Reshaping a nanobody against a bacterial glutathione S-transferase

How can a binder cover greasy side chains when negative charges lie right beside them? This site on a glutathione S-transferase from a Rhodospirillaceae bacterium mixes leucine, valine, methionine and aromatic rings with several glutamates. Burying the nonpolar groups can pay, but a carboxylate stripped of water needs a polar partner in return.

The target sequence: MTYRLYLSTNTYALTVQALMEDMGLDHELVWVDIFQDTPDEDLLKVSPHSRVPALNADGTVLFETGAIALWLAEQHGDGDYLIPPGDPRRGIFLQWFHYLATTLQPDVMMQFHPESYAADDATQARLREAAFGRLDKVFRTLDDALADGPWFFGDTITVLDFLLGMQATWPEIYPETIHAYPNLTRHQQALLERPSVQRVFGIHRETMRGNGEELVLAMEPAGW

The starting nanobody (VHH): QVQLVESGGGLVQAGGSLRLSCAASGSISSITVMGWYRQAPGKERELVAAINTYNGRTYYADSVKGRFTISRDNAKNTVYLQMNSLKPEDTAVYYCAAYDRRRRRSYWGQGTQVTVSS

In silico complex, binder last:
């Protein structure tokens, strides 16, 4: 299987990149700049909203980070990285999978991209403030879910931990810091100990420094 | 485009104080972090202090903790660096920087000289 991953620097796409590295999957990186005003023509062929990640798997194109992550775990993991159908824990796995995709991610989107929802600066500022209030509750809920951590399922890492881990790195989504959420902090520290994650973050941090994004790196949680 | 205008630099004796200002203008709605770098002759540029513009969280380099305070005035889109107990080692050109989250890039001021004499 030949994989081509479409990604931009320090986006949710590094979830898929880190998962593929952790699984030892060969892949090609197709770097696109989703932050430019004009959509990338090649990205539009594989991603209808010009968003990353998108994955080309021997001509089959997938988008949606969660779908890509779960599909890769089904193809390659020998039952690793997921809780399979038939397992009594499957319902809880699906619960948190959807929570990360349909509750956490929309509030993160509101925090980063209020311009997608309103044109005027005053309304954008109010939306961002509301997103902070919502994100505090979401992170407390996730912190409680990680109480017996470090992972959602204790000592068993799954795609859920990669889906959470990449978003949790961004300092702009916390009203204060990640350290207000001790179990989430422990989760991030455990994820950062993986060589695959260290390799992926190293690439993105080097690129961020080349792009002049050093200020945001200084604001990142301890252990980054 | 984002433009940053620094002011407040100058010459001061050791133990003295200065307050730097950085006013941001232009397309600033997606600026999420502002901060101050400094560069002394023959040295690498270093981040001195930073502030998150919407939640107020701050960062300080170890060399300035307890002596420097970064703050912001959102109504004026201005950040301040209060520099107290200045030392000759603080002598540098101080640059304001601002991070645009939407564009994933930083903007830089032209710099202001701070000279601390013995």
């Amino acid at each position: 299987m030949t994989y081509r991953l479409y990604l931009s620097t320090n986006t949710y796409a590094l979830t898929v990149q880190a998962l593929m590295e952790d699984m030892g999957l060969d892949h090609e990186l197709v770097w696109v700049d989703i932050f430019q005003d004009t959509p990338d023509e090649d990205l539009l062929k594989v991603s209808p909203h010009s968003r990353v990640p998108a994955l080309n798997a021997d001509g089959t194109v997938l988008f949606e980070t969660g779908a890509i992550a779960l599909w890769l775990a089904e193809q390659h993991g020998d039952g690793d990285y997921l809780i399979p159908p038939g397992d009594p824990r499957r319902g809880i796995f699906l619960q948190w999978f959807h929570y990360l995709a349909t509750t956490l991610q929309p509030d993160v989107m509101m925090q980063f991209h209020p311009e997608s929802y309103a044109a005027d600066d005053a309304t954008q500022a109010r939306l961002r403030e509301a997103a902070f209030g919502r994100l505090d509750k979401v992170f407390r809920t996730l912190d409680d879910a990680l109480a017996d951590g470090p992972w959602f399922f204790g000592d068993t890492i799954t795609v859920l931990d990669f889906l959470l881990g990449m978003q949790a790195t961004w300092p702009e989504i916390y009203p204060e810091t990640i350290h207000a959420y001790p179990n989430l902090t422990r989760h991030q520290q455990a994820l950062l100990e993986r060589p695959s994650v260290q390799r992926v973050f190293g690439i993105h941090r080097e690129t961020m420094r080349g792009n002049g994004e050093e200020l945001v790196l200084a604001m990142e949680p301890a252990g980054w | 485009q984002v433009q940053l205008v620094e002011s407040g630099g100058g010459l001061v004796q050791a133990g003295g104080s200065l307050r730097l200002s950085c006013a941001a203008s232009g397309s600033i709605s997606s600026i999420t972090v502002m901060g101050w770098y400094r560069q002394a002759p023959g040295k690498e540029r270093e981040l001195v202090a930073a502030i998150n513009t919407y939640n107020g969280r701050t960062y300080y380099a170890d060399s300035v903790k307890g002596r420097f305070t970064i703050s912001r005035d959102n109504a004026k889109n201005t950040v301040y660096l209060q520099m107290n107990s200045l030392k000759p080692e603080d002598t540098a050109v101080y640059y304001c920087a601002a991070y645009d989250r939407r564009r994933r890039r930083s903007y830089w001021g032209q710099g202001t000289q701070v000279t601390v004499s013995s």

Residues are numbered sequentially along each chain, not by an antibody scheme. All structures here are modelled, and every verdict on binding is a prediction from those models, not a measurement.

At the start, the binder's CDR1 lies against target Glu172, Leu215 and Met219. CDR2 stretches from target Phe132 to Met219, and the arginine-rich CDR3 reaches target Phe35, Glu115 and Glu213. Each candidate carries one or two swaps in the binder and is compared with the baseline, the best design so far.

1. Ile51Tyr + Arg57Pro is disfavored by the calculation. In CDR2, binder Ile51 only grazes target Met219, while Arg57 rests on that residue and hydrogen-bonds to its backbone. Proline cannot donate such a bond and restricts the loop, and tyrosine needs more room than isoleucine. The candidate has no reliable docked model, so the cause is uncertain. The starting design remains the baseline.

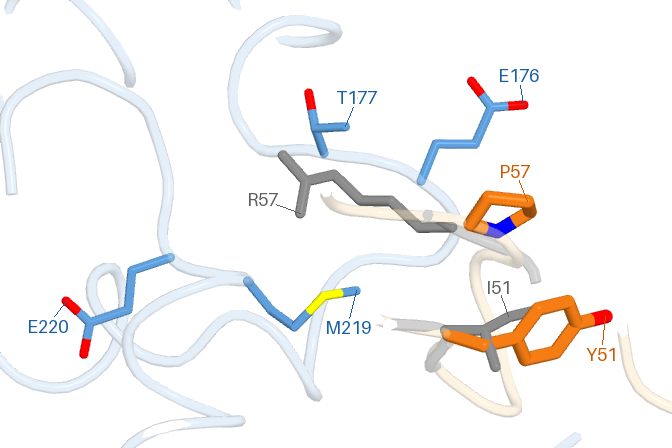
Ile51Tyr + Arg57Pro laid onto the baseline pose near target Glu176, Thr177 and Met219, with old side chains gray, new ones orange and target residues blue. In every panel, a dashed line is a polar contact in that particular model; the description keeps to bonds found in a majority of the models.

2. Asn52Leu + Arg103Tyr is predicted to be advantageous. Binder Asn52 in CDR2 hardly meets target Glu172 and Met219, whereas leucine settles against Met219, a natural match for its hydrocarbon side chain. In CDR3, Arg103 brushes target Phe35, and its replacement brushes both Phe35 and Asp37. The leucine offers the more visible explanation, but neither swap is tested alone. Both enter the baseline.

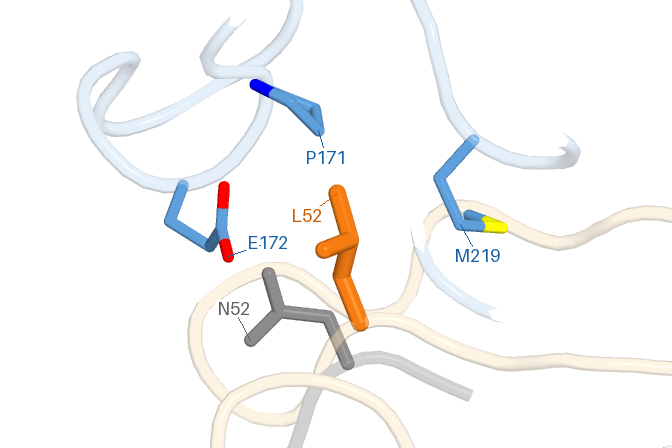
Asn52Leu beside target Pro171, Glu172 and Met219.

3. Val33Ile is predicted to be tolerated, with no real change. This CDR1 valine sits on target Leu215 and Met219, and isoleucine keeps both while adding Val216. The hydrophobic patch accepts the extra carbon without any evident reward. The baseline keeps valine.

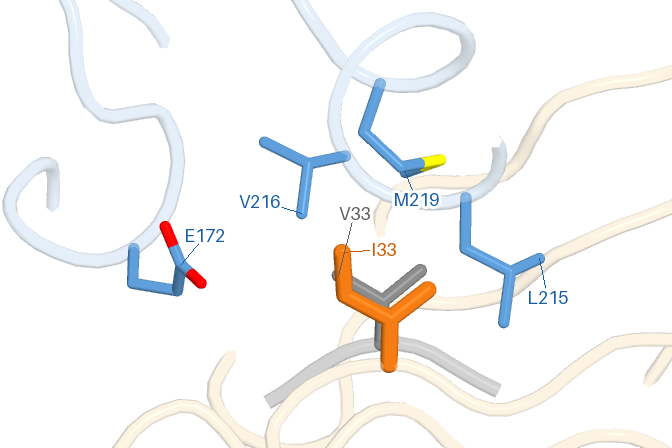
Val33Ile among target Glu172, Leu215, Val216 and Met219.

4. Ala97Ile + Ser106Thr comes out about level in the calculation. At the base of CDR3, isoleucine turns alanine's faint touch on target Leu215 into real packing. Threonine preserves serine's hydrogen bond to the backbone of target Gly212, and binder Arg104 comes to lie against target Glu213. The added contacts bring no net gain, and neither swap is kept.

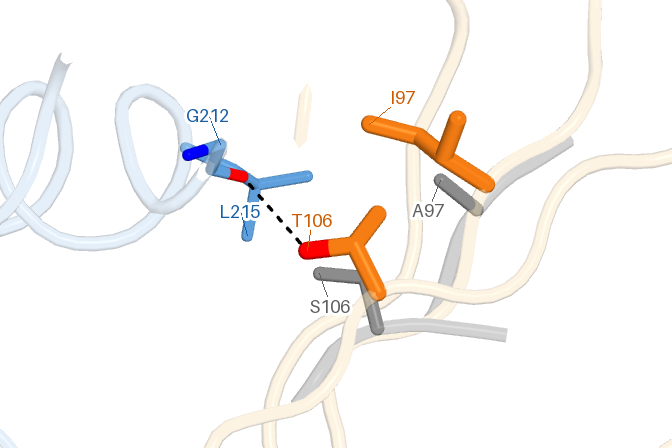
Ala97Ile + Ser106Thr with target Leu215 and Gly212.

5. Tyr99Leu is predicted to be severely damaging. Binder Tyr99 in CDR3 hydrogen-bonds to target Glu213 while packing against Glu213, Leu215 and Val216, serving both the charged and the greasy parts of the site. Leucine has neither the hydroxyl nor the flat ring, and the model finds no convincing placement for the binder. Hydrophobicity alone appears insufficient here, so tyrosine stays.

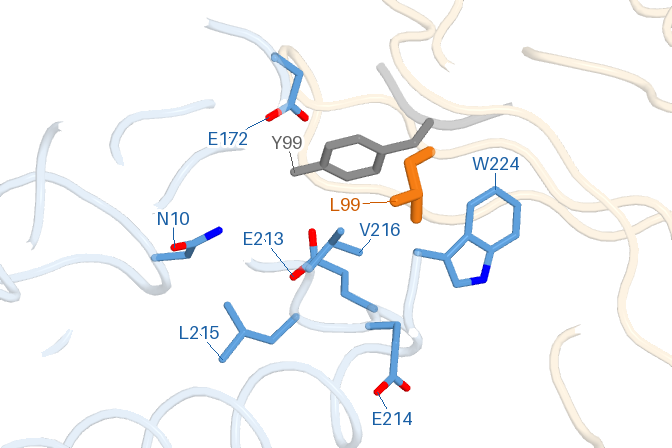
Tyr99Leu near target Glu172, Glu213, Leu215 and Val216.

6. The calculation strongly disfavors Tyr99Lys + Tyr103Leu. Lysine could in principle pair with target Glu213, but its flexible chain is a poor substitute for a ring lying on Leu215 and Val216. Binder Tyr103 has only light contact with target Phe35 and Asp37 to lose. No dependable pose emerges. Losing Tyr99 may be explanation enough, although the second swap could contribute. Both are discarded.

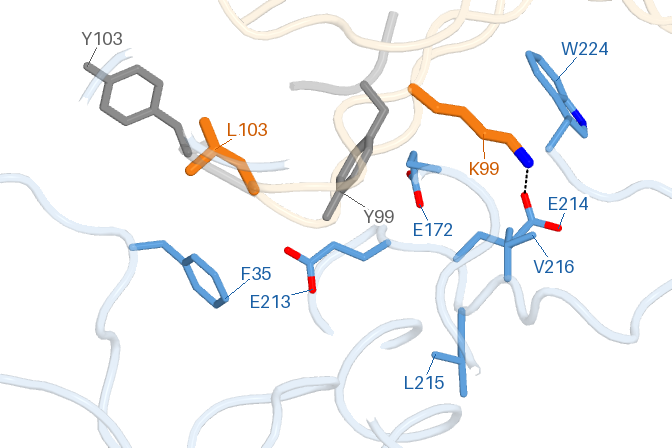
Tyr99Lys + Tyr103Leu with target Phe35, Glu213, Leu215 and Val216.

7. Gly56Pro + Arg57Tyr is favored by the calculation. Binder Gly56 has no lasting contact, while proline lies against target Glu176 and may stiffen the CDR2 turn. Tyrosine takes over arginine's packing on target Thr177 and Met219, offering them a broad ring. Elsewhere, binder Arg104 gains packing and a salt bridge with target Glu213. In the framework, Tyr37 loses its packing on target Leu215, and Arg45 its salt bridge with target Glu214. With changes so widespread, the credit belongs to the pair, which joins the baseline.

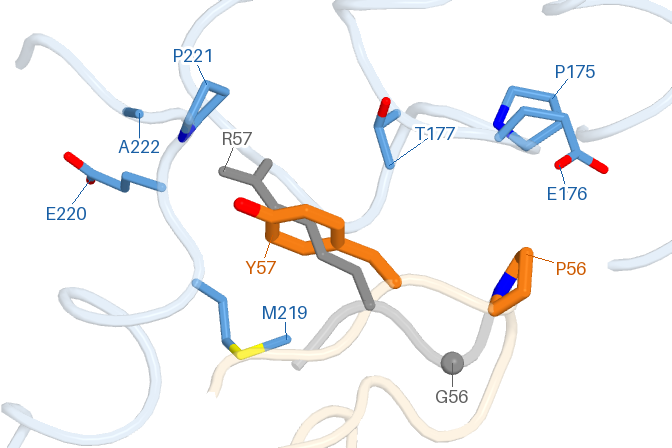
Gly56Pro + Arg57Tyr along target Pro175, Glu176, Thr177 and Met219.

8. Ser106Thr, this time alone, is predicted to be advantageous. Either residue hydrogen-bonds to the backbone of target Gly212, so the contacts do not explain the gain. Threonine's branched side chain may help hold this end of CDR3 in shape. The level result in candidate 4 involved a second swap and a different baseline, either of which could have masked a benefit. Thr106 is carried forward.

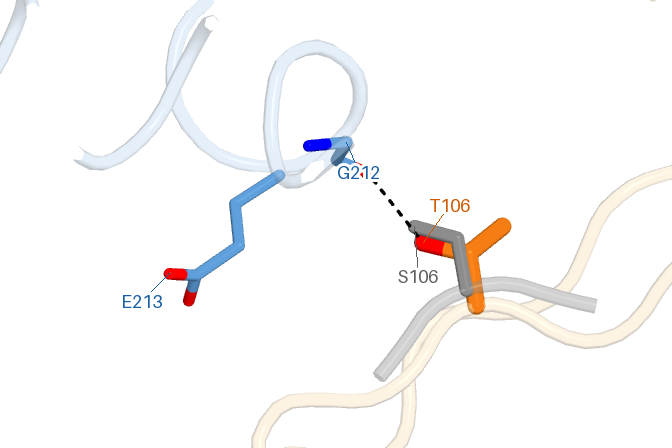
Ser106Thr next to target Gly212 and Glu213.

9. For Ser30Arg + Arg104Ile, the prediction is heavy damage. In CDR1, arginine reaches target Glu115, where serine had no steady partner. In CDR3, isoleucine still packs against target Phe35 and Glu213, but Arg104's salt bridge to Glu213 and hydrogen bond to the Thr9 backbone are gone. Covering a carboxylate while removing its countercharge is a plausible cost, though the two swaps are not separated. The baseline stands.

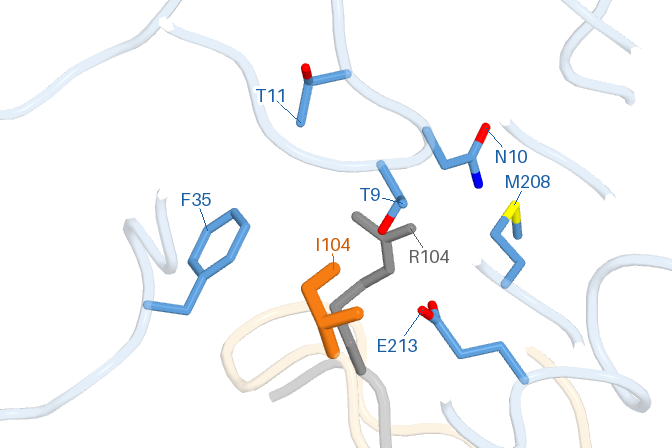
Arg104Ile surrounded by target Thr9, Asn10, Phe35 and Glu213.

10. Gly35Ala + Ala97Met is sharply disfavored by the calculation. These small binder residues, at the end of CDR1 and the base of CDR3, both skim target Leu215. Enlarging them together may crowd that leucine or disturb the nanobody's own packing, but the complex is too uncertain to tell. Since isoleucine was accommodated at 97 in candidate 4, size at that position is not the whole story. Neither swap is retained.

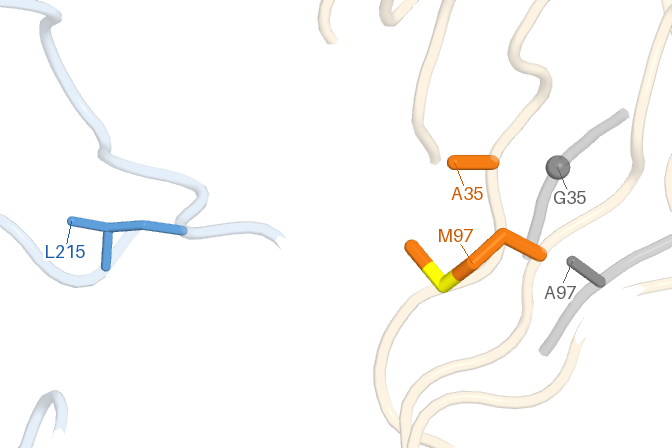
Gly35Ala + Ala97Met by target Leu215.

11. Thr32Lys + Tyr99Arg is predicted to be highly damaging. Binder Thr32 in CDR1 packs against and hydrogen-bonds to target Glu172, and Tyr99 does the same with Glu213 while also covering Val216. Positive charges might seem suited to these glutamates, yet no trustworthy pose results. As in candidates 5 and 6, the loss of tyrosine is a likely cause, leaving the effect of Lys32 unknown. The baseline is unchanged.

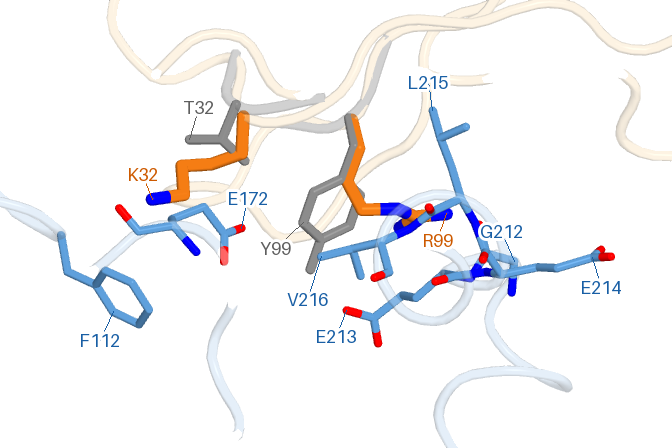
Thr32Lys + Tyr99Arg laid onto the baseline pose near target Glu172, Glu213, Leu215 and Val216.

12. The calculation favors Val33Ile + Asn55Gly. Isoleucine meets the same target residues that valine now does: Leu215, Val216 and Met219. Glycine gives up asparagine's packing on target Phe132 and its hydrogen bond to the Tyr174 backbone, and binder Tyr37 loses a hydrogen bond to the target Leu215 backbone. In exchange, binder Pro56 adds packing on target Pro175 and Thr177, and Tyr57 on Tyr174. Glycine may let the CDR2 turn settle closer. Val33Ile alone made no difference earlier, but the baseline has since changed, so its share is unresolved. Both swaps are adopted.

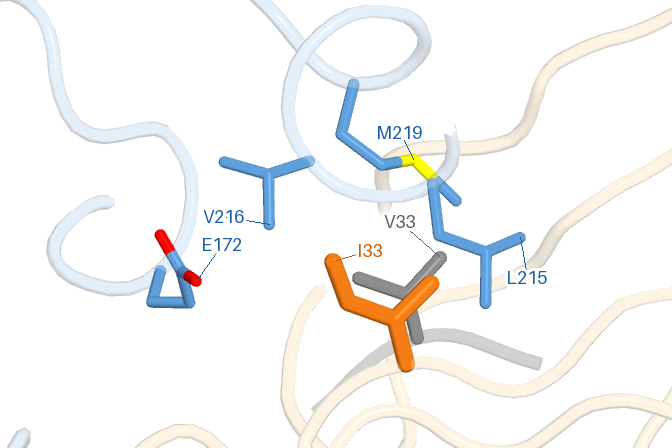
Val33Ile with target Glu172, Leu215, Val216 and Met219.

13. Pro56Leu + Tyr57Asp is strongly disfavored by the calculation. Leucine gains a backbone-to-backbone hydrogen bond with target Pro175 but keeps only Glu176 of proline's packing partners. Binder Tyr57 lies against target Pro171, Tyr174, Thr177 and Pro221 and hydrogen-bonds to the Ile178 backbone. Aspartate reaches only Glu176 and Thr177, putting like charges together. Binder Arg102 and Tyr103 also lose their salt bridge and packing, respectively, with target Asp37. Lost ring packing and charge repulsion probably both matter, and the baseline holds.

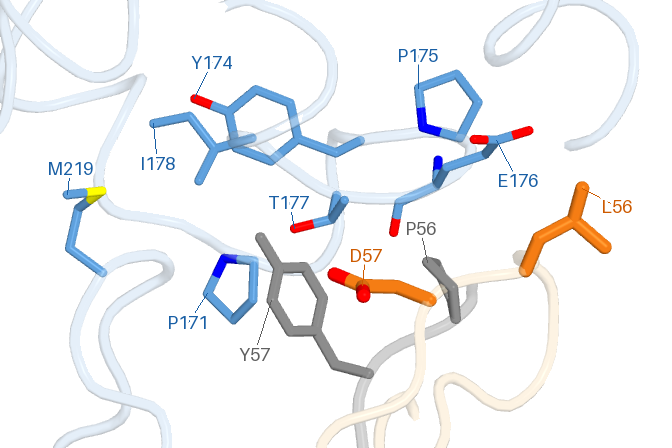
Pro56Leu + Tyr57Asp against target Pro171, Tyr174, Pro175, Glu176, Thr177 and Ile178.

14. Ala50Val + Ala97Leu is predicted to do substantial damage. Both alanines make only glancing contact, whereas valine in CDR2 packs on target Met219 and leucine in CDR3 on Leu215. Binder Ile33, Tyr37 and Tyr54 pick up target Glu172, Glu214 and Gln111, respectively. However, framework Tyr37 and Leu47 lose their packing on target Leu215, and Pro56 slips off target Thr177. The added bulk seems to displace existing contacts, and both swaps are dropped.

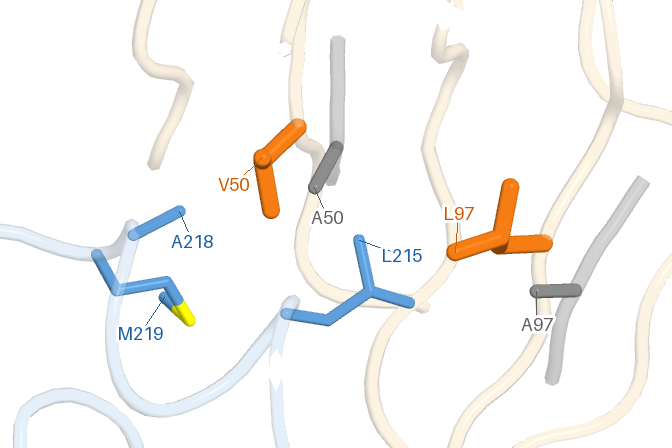
Ala50Val + Ala97Leu near target Leu215, Ala218 and Met219.

The best design overall is candidate 12, which carries Val33Ile + Asn52Leu + Asn55Gly + Gly56Pro + Arg57Tyr + Arg103Tyr + Ser106Thr. The calculation favors it over the start by a wide margin and models its interface with confidence.

Its sequence: QVQLVESGGGLVQAGGSLRLSCAASGSISSITIMGWYRQAPGKERELVAAILTYGPYTYYADSVKGRFTISRDNAKNTVYLQMNSLKPEDTAVYYCAAYDRRYRRTYWGQGTQVTVSS

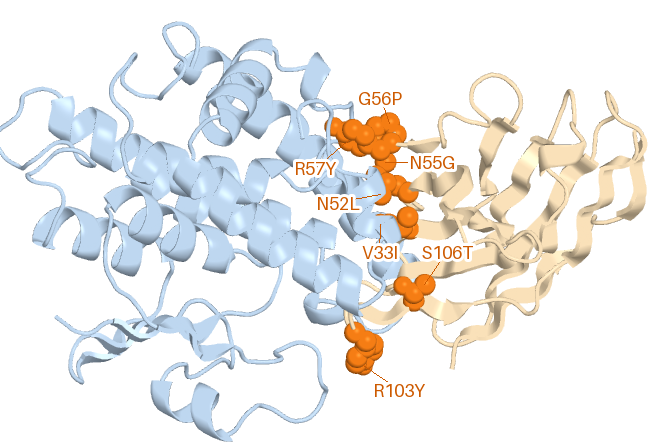
The whole final complex, with the target pale blue, the binder pale orange and side chains that differ from the start as orange spheres.

The predictions favor a binder that covers target Leu215, Val216 and Met219 with moderately sized nonpolar side chains, here Ile33 and Leu52 with framework Tyr37 and Leu47. The clearest preference is for tyrosine at binder position 99, which combines ring packing with a hydrogen bond to target Glu213. In CDR2, they favor Gly55, Pro56 and Tyr57 together along the target stretch from Pro171 to Ile178, while the unvaried Tyr54 rests on target Arg128 and Phe132.

In CDR3, the favored design pairs Arg101, Arg102 and Arg104 with target Glu172, Asp37 and Glu213, respectively. Tyr103 also hydrogen-bonds to Asp37, and Thr106 supplies a small polar group for the Gly212 backbone. The predictions argue against replacing Tyr99, even with a positive charge. With less certainty, because the swaps came in pairs, they also discourage removing the charge at binder 104, placing proline or an acid at 57, and enlarging 35 or 50 together with 97 beside target Leu215.